# Nanobody edits against a Deefgea phosphate ABC transporter substrate-binding protein

Target sequence: MMKNSLLITLMALCINSANAELWVITNQQSNVSTLTPQQVSDVYLGRLLGNNTPLQPIEINSDELRRRFYFALTGKPLVKIDAYWARLQFAGQQKPPRRLADQTSVIKSISLNQDQIGFIEANSLPSNSGVKVVLKLE

Starting nanobody (VHH) sequence: QVQLQESGGGLVQAGGSLRLSCAASGTVSSIKHMGWYRQAPGKERELVAGILGPDDTLYADSVKSRFTISRDNAKNTVYLQMNSLKPEDTAVYYCAALLRRDYRSPYWGQGTQVTVSS

Predicted complex (target, then binder):
Amino acid sequence: MMKNSLLITLMALCINSANAELWVITNQQSNVSTLTPQQVSDVYLGRLLGNNTPLQPIEINSDELRRRFYFALTGKPLVKIDAYWARLQFAGQQKPPRRLADQTSVIKSISLNQDQIGFIEANSLPSNSGVKVVLKLE
Amino acid sequence: QVQLQESGGGLVQAGGSLRLSCAASGTVSSIKHMGWYRQAPGKERELVAGILGPDDTLYADSVKSRFTISRDNAKNTVYLQMNSLKPEDTAVYYCAALLRRDYRSPYWGQGTQVTVSS
């Protein structure tokens, strides 16, 4: 009884942890099909892609997910990413990516906006969500 | 809500020094970064200094080596030590804070006047 219940609990926790890779998503109807890590990095650091249609980066309001995302994407710690944006914002040059409250909000916003890009944990993507995966990180 | 209160401005002769303070109150745990701006009459507001982390500061070229920004986390206060002041440093100095949740729109203090006479 206790051993089987512990295994079920551990399997549920392990499944959540093991399936916690990060996926970069866009609108289902977007002309973007796949992106490289460098292209995603350029978008999230406010740089132009080679096409003429800029993508609008969205973040989730979670320092843990942002830390994992930016480290997987750039190899830099989150404090350096935040300082990069603070410098640009203090200089009046660019605003950092917009943050939404949770992963459900990120998915919904992207499903309604063809020019948006975001990231989520893979296990948070429901079927028929109106978004598609363009890069798998981690 | 966050409130920022500047102090330490005033009239000083060229070559002199002043130390500005910006005390933060309210939900101070929401503050991520702080900095100082200034606006001289007839000019656009410009960045003076920013403190982005314990070892991460930035300065406008016009104030490098003369100004030092620092932070006392225990007092939730940011300082701007201004040495070797020049008449062109005359301006209203504003404290700014970037908040963790709403870092796209800075909070501003009311400003403190610094006047450097020749």
């Amino acid at each position: 009884m206790m051993k089987n219940s512990l295994l079920i609990t551990l399997m549920a926790l392990c499944i959540n942890s093991a399936n916690a890779e990060l996926w970069v998503i866009t609108n289902q109807q977007s002309n973007v099909s796949t992106l490289t890590p460098q292209q995603v990095s350029d978008v999230y650091l406010g740089r132009l892609l080679g096409n003429n249609t800029p993508l609008q980066p969205i973040e989730i309001n979670s320092d843990e997910l942002r830390r994992r995302f930016y480290f997987a994407l750039t190899g830099k710690p989150l404090v350096k990413i935040d300082a990069y944006w603070a410098r640009l914002q203090f200089a009046g040059q660019q605003k950092p990516p917009r943050r939404l409250a949770d992963q459900t909000s990120v998915i919904k916003s992207i499903s309604l906006n063809q020019d948006q890009i975001g990231f989520i944990e893979a296990n948070s993507l429901p079927s028929n969500s109106g978004v598609k995966v363009v890069l798998k990180l981690e | 809500q966050v409130q920022l209160q500047e102090s330490g401005g005033g009239l000083v002769q060229a070559g002199g020094s002043l130390r500005l303070s910006c005390a933060a109150s309210g939900t101070v745990s929401s503050i991520k970064h702080m900095g100082w701006y200034r606006q001289a009459p007839g000019k656009e507001r410009e960045l003076v200094a920013g403190i982005l982390g314990p070892d991460d500061t930035l300065y406008a070229d016009s104030v490098k080596s003369r100004f030092t920004i620092s932070r006392d986390n225990a007092k939730n206060t940011v300082y701007l030590q201004m040495n070797s002041l020049k008449p062109e440093d005359t301006a209203v100095y504003y404290c700014a804070a970037l908040l963790r949740r709403d870092y796209r729109s800075p909070y501003w203090g009311q400003g403190t006047q610094v006047t450097v006479s020749s």

The site on the target, a phosphate ABC transporter substrate-binding protein from Deefgea, comprised a helical surface (V79, D82, A83, A86, R87, Q89, F90, A91) and a loop (K95, P96, P97, R98, R99). Numbering is sequential along each chain and follows no antibody scheme.

All structures and all verdicts on binding came from computation, not measurement. Each round edited the best design so far, called the reference.

## Round 1: L52W/Y103I/R104D

Carrying L52W/Y103I/R104D, the binder was predicted to attach less firmly than the starting design. In CDR2, L52 had packed against target A83, A86, R87 and F90, while Y103 and R104 in CDR3 had hydrogen-bonded to target Q89 and the loop. The variant could not be placed reliably. Aspartate might seem suited to a basic loop, but its effect could not be separated from the other edits.

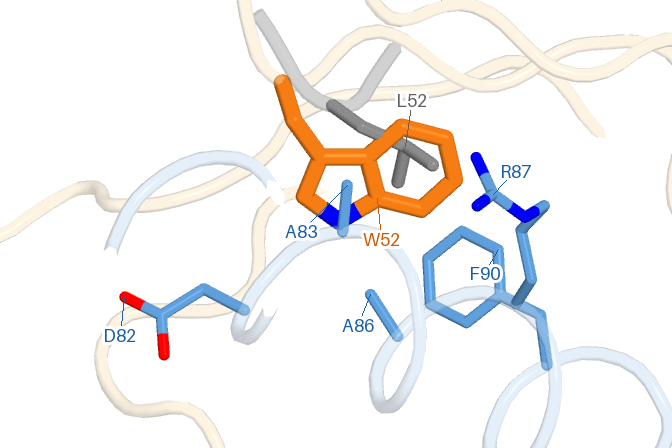
L52W beside target A83, A86, R87 and F90, with the old side chain gray, the new one orange and target residues blue. Dashes in these pictures mark polar contacts in a single prediction; a bond that most other predictions lack is treated as absent in the text.

## Round 2: L52R

The L52R variant was modelled as a worse binder than the reference, and its bound position was uncertain. Arginine put a positive charge where leucine had met a largely nonpolar patch beside target R87, so lost packing and repulsion were plausible causes.

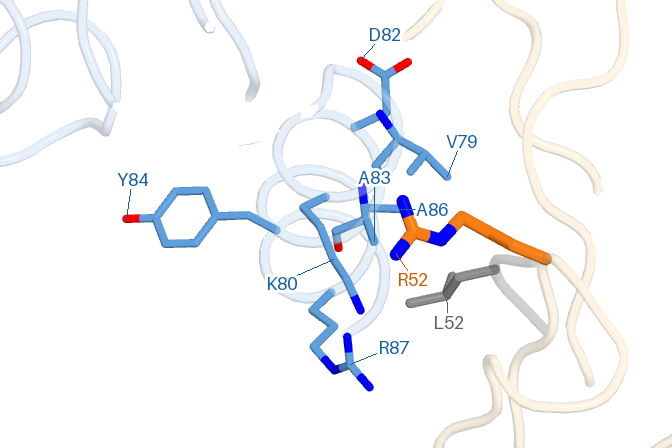
L52R, laid onto the earlier design's pose, near target A83, A86 and R87.

## Round 3: L58W/R100Y

The L58W/R100Y variant showed reduced predicted binding. Binder L58 had rested against target R87, and the backbone of binder R100 had hydrogen-bonded to target R99. With no dependable model of the new complex, neither aromatic replacement could be singled out as the cause.

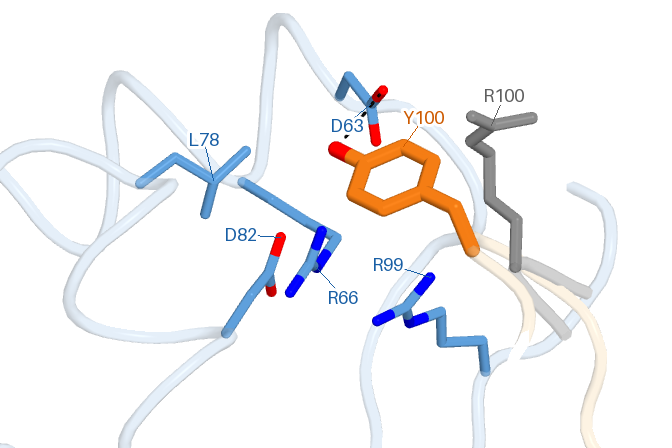
R100Y with target D63, R66, D82 and R99.

## Round 4: H33R/M34L/L58D

With H33R/M34L/L58D adopted, the target was expected to be held more weakly. In CDR1, H33 had lain against target A86 and F90, and M34 had only grazed F90. Aspartate at binder position 58 could in principle have paired with target R87, but no trustworthy pose emerged to show this or to apportion the loss.

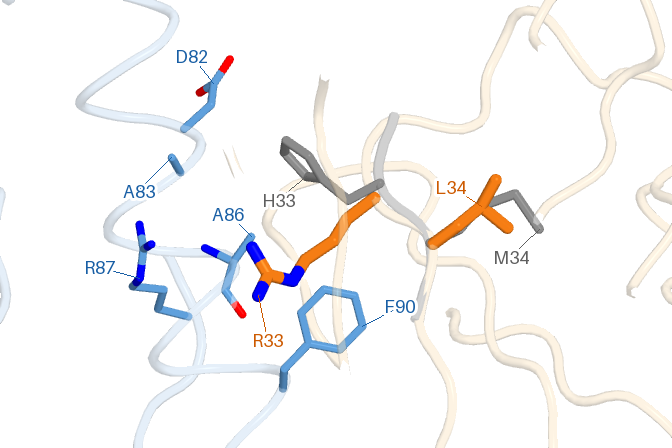
H33R and M34L, laid onto the earlier design's pose, near target A86, R87 and F90.

## Round 5: S105I

The S105I variant was computed to bind less strongly, so the starting design remained the reference. S105 in CDR3 had made only marginal contact with target Q89, and the variant had no clear binding position. The contacts did not explain the loss.

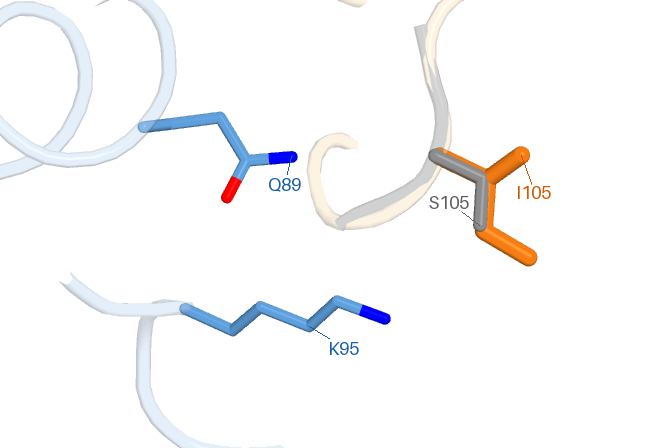
S105I near target Q89 and K95.

## Round 6: P106L

Carrying P106L, the binder was predicted to attach far more firmly, and it became the reference. Proline at this CDR3 position had scarcely reached target Q89, whereas leucine packed against target F90. Binder Y103 gained a hydrogen bond to the backbone of target R99, while the backbones of binder R100 and R104 lost theirs to target R99 and Q89, respectively. Fuller burial of the F90 ring probably helped, though removing proline may also have let CDR3 settle differently.

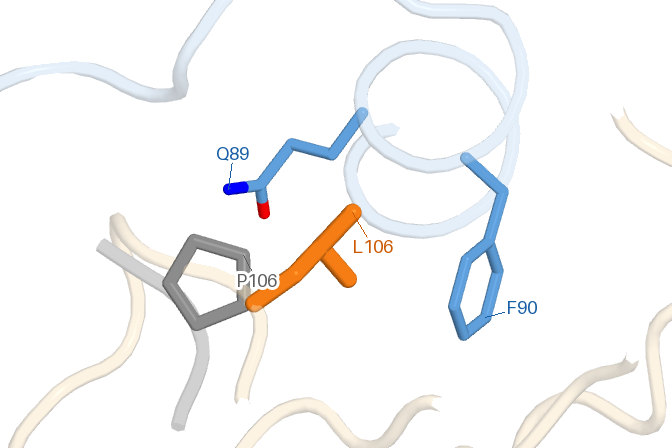
P106L beside target Q89 and F90.

## Round 7: D56Y

The D56Y variant was a worse binder than the reference in the prediction. D56 in CDR2 had formed a salt bridge with target R87, and tyrosine leaned on target A83 instead. Binder L52 also lost its packing on R87, although the backbone of binder R104 regained its bond to target Q89. The new contacts apparently did not repay the lost charge pair.

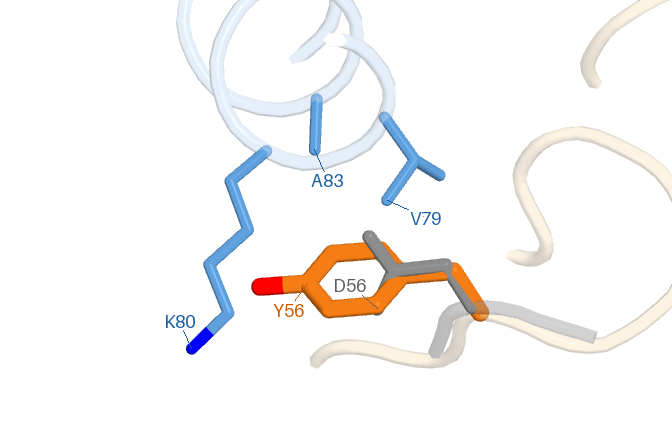
D56Y, with the old binder laid onto the new pose, near target V79, K80 and A83.

## Round 8: L58F/S105T

The L58F/S105T variant showed improved computed binding, and both edits were carried forward. Binder F58 kept leucine's contact with target R87 and also reached target F90. T105, like the serine before it, only brushed target Q89. The added aromatic packing was a plausible source of the gain, but neither edit was tried alone.

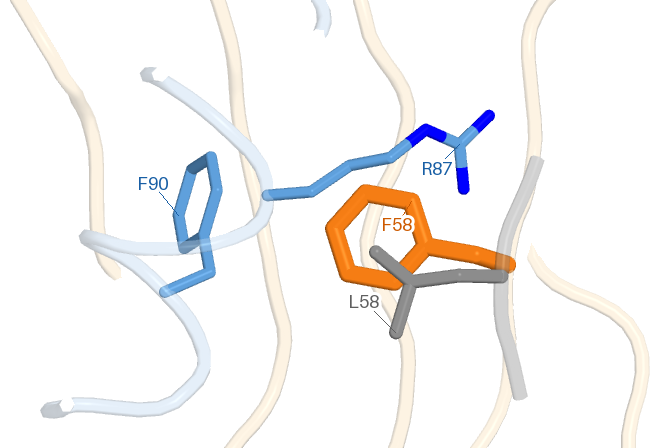
L58F beside target R87 and F90.

## Round 9: L98W

With L98W in place, the target was expected to be held far more weakly. L98 in CDR3 had nestled against target A86, Q89 and F90, and the variant yielded no reliable complex. Tryptophan was probably too bulky for the space against the helix.

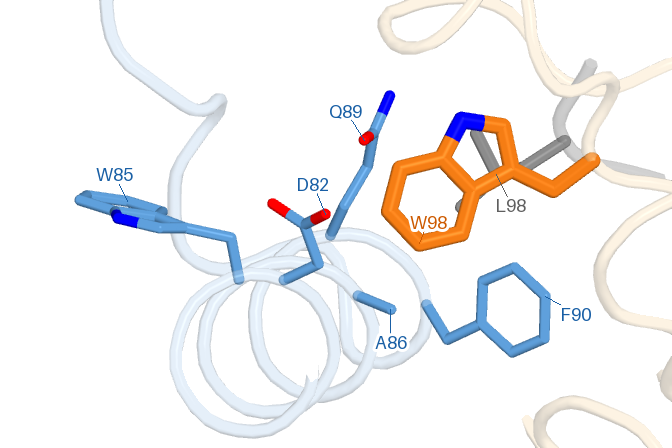
L98W with target W85, A86, Q89 and F90.

## Round 10: R104Y

The R104Y variant was predicted to bind far less strongly. Binder R104 had lain along target K95, P96 and R98 and hydrogen-bonded to the P96 backbone. Tyrosine kept the packing but bonded instead to the backbone of target P97, R98 and R99, and through its own backbone to Q89. Binder Y103 exchanged its bond to the R99 backbone for another to the same residue. These contacts did not readily explain so large a loss.

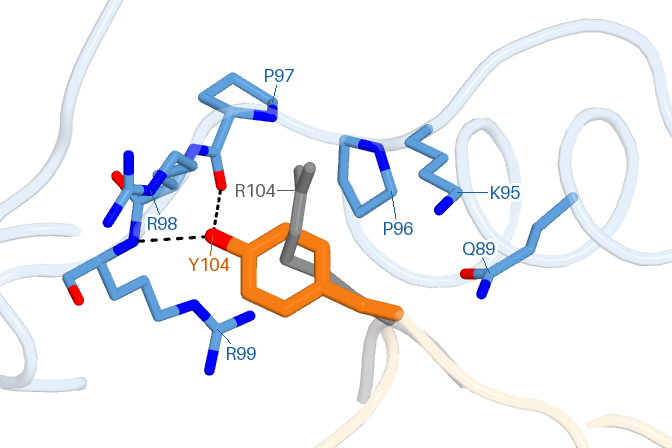
R104Y beside target Q89 and the loop from K95 to R99.

## Round 11: G35M/D56A

Carrying G35M/D56A, the binder was modelled as attaching far less firmly, with no well-defined pose. Alanine removed the charge that had paired with target R87. Methionine added bulk in CDR1, where glycine had only just reached target F90. Either the missing salt bridge or crowding could have been responsible, or both.

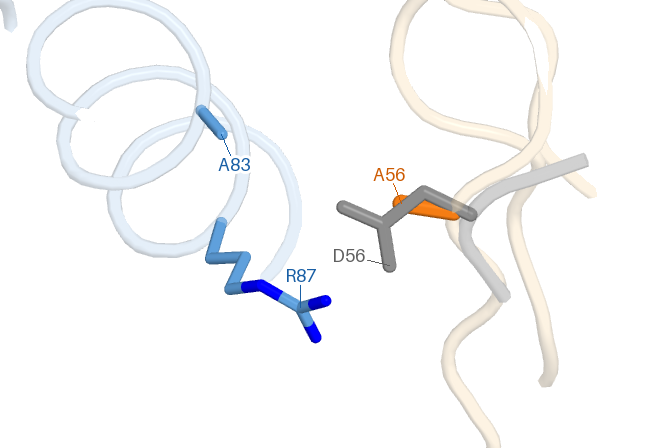
D56A, laid onto the earlier design's pose, near target A83 and R87.

## Round 12: L98I

The L98I variant was computed to be a better binder than the reference and replaced it. Isoleucine met the same target residues as leucine, namely A86, Q89 and F90, while binder L52 lost its packing on A86. Branching closer to the backbone may have given a better fit, but the contacts alone did not account for the gain.

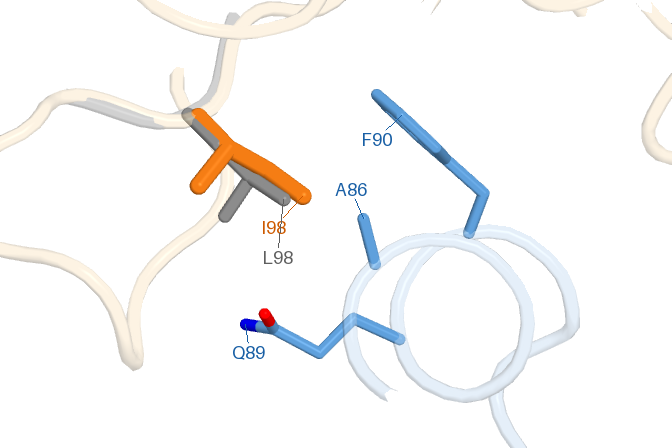
L98I against target A86, Q89 and F90.

## Round 13: I98F

The I98F variant showed reduced binding in the prediction. Phenylalanine kept target Q89 and F90 but lost A86, which binder L52 picked up again. Binder R104 also came close to the like charge of target K95. Together with L98W, this suggested that aromatic rings fitted position 98 poorly.

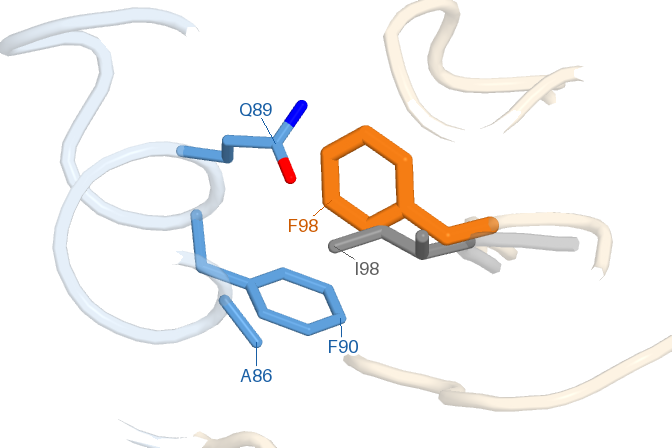
I98F with target A86, Q89 and F90.

## Round 14: H33Y/T57V/F58Q

With H33Y/T57V/F58Q adopted, the target was expected to be held more tightly, and all three edits entered the reference. Binder Y33 retained histidine's packing on target A86 and F90 and added a hydrogen bond to the A83 backbone. Binder position 57 hardly touched target R87 before or after, and Q58 kept R87 but gave up F90. Binder L52 shifted from target A83 to A86. Tyrosine's hydroxyl offered a likely explanation, though no variant isolated it.

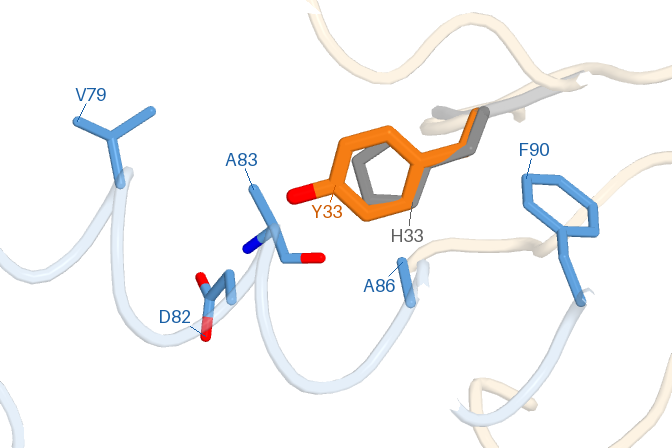
H33Y beside target A83, A86 and F90.

## Round 15: Y103N

The Y103N variant was predicted to bind far less strongly. Asparagine preserved the backbone bond to target Q89 and the packing on P96 and R99, but lost tyrosine's hydrogen bonds to the backbone of P97 and R99. New contacts from binder K32, L52 and R100 to target D82, A83 and R99, respectively, did not compensate. The shorter side chain probably could not reach the loop's backbone.

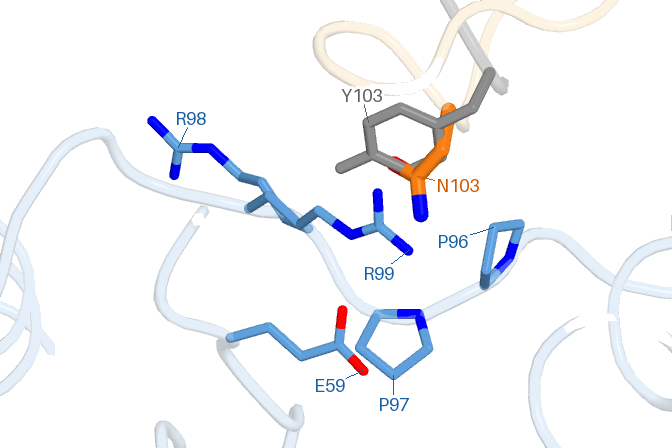
Y103N near target P96, P97, R98 and R99.

## Round 16: L52I

Carrying L52I, the binder was computed to attach less firmly. Isoleucine kept leucine's contacts with target A86, R87 and F90 and added A83, but binder Y33 lost its hydrogen bond to the A83 backbone. The extra packing may have come at the expense of a more useful neighbouring contact.

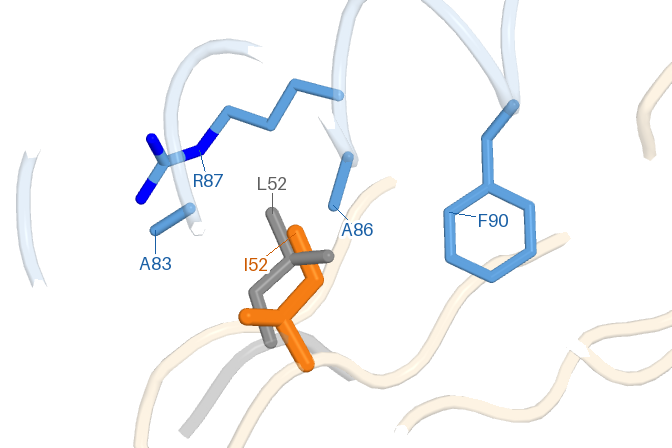
L52I against target A83, A86, R87 and F90.

## Round 17: I98L

The I98L variant was modelled as a far worse binder than the reference, so isoleucine stayed. Both side chains sat against target A86, Q89 and F90, leaving the size of the loss unexplained by contacts. Its direction agreed with round 12, again suggesting that side-chain shape mattered here.

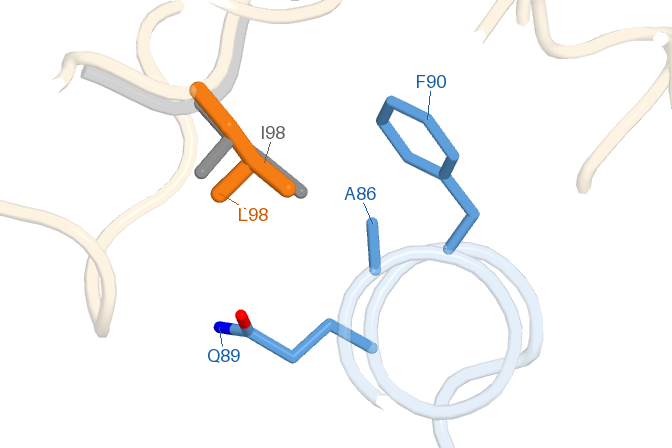
I98L against target A86, Q89 and F90.

## The resulting design

The best design was the reference from round 14, carrying H33Y/T57V/L58Q/L98I/S105T/P106L relative to the start. It was predicted to bind far better than the starting nanobody, and its interface was modelled with confidence.

Final sequence: QVQLQESGGGLVQAGGSLRLSCAASGTVSSIKYMGWYRQAPGKERELVAGILGPDDVQYADSVKSRFTISRDNAKNTVYLQMNSLKPEDTAVYYCAAILRRDYRTLYWGQGTQVTVSS

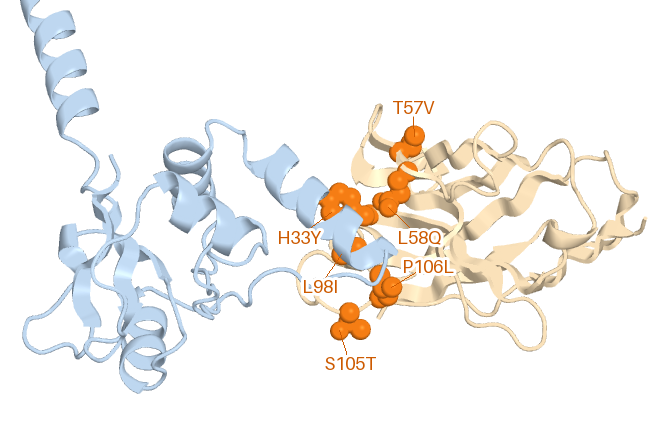
The whole final complex, with the target pale blue, the binder pale orange and side chains that differ from the start as orange spheres.

## What this target wants from a binder

On the helix, the predictions favored surrounding target F90 with nonpolar and aromatic side chains, supplied by binder Y33, L52, I98 and L106 and by framework Y37 and L47. Leucine at 106 gave a large gain on its own. Isoleucine was preferred at 98 and leucine at 52, so the isomers were not interchangeable. Binder Y33 and Y37 also hydrogen-bonded to the target backbone at A83 and F90, respectively.

Beside that patch, the favored designs kept salt bridges from binder K32 to target D82 and from binder D56 to target R87. On the target loop, they kept binder Y103 and R104, long side chains that both packed against it and bonded to its backbone. Arginine was preferred to tyrosine at 104 despite the loop's positive charge. Preferences at 33, 57, 58 and 105 were less certain, because the retained residues arrived in combined edits.

The predictions argued against aromatic rings at 98, arginine at 52, isoleucine at 105, removing the acid at 56 and shortening the side chain at 103.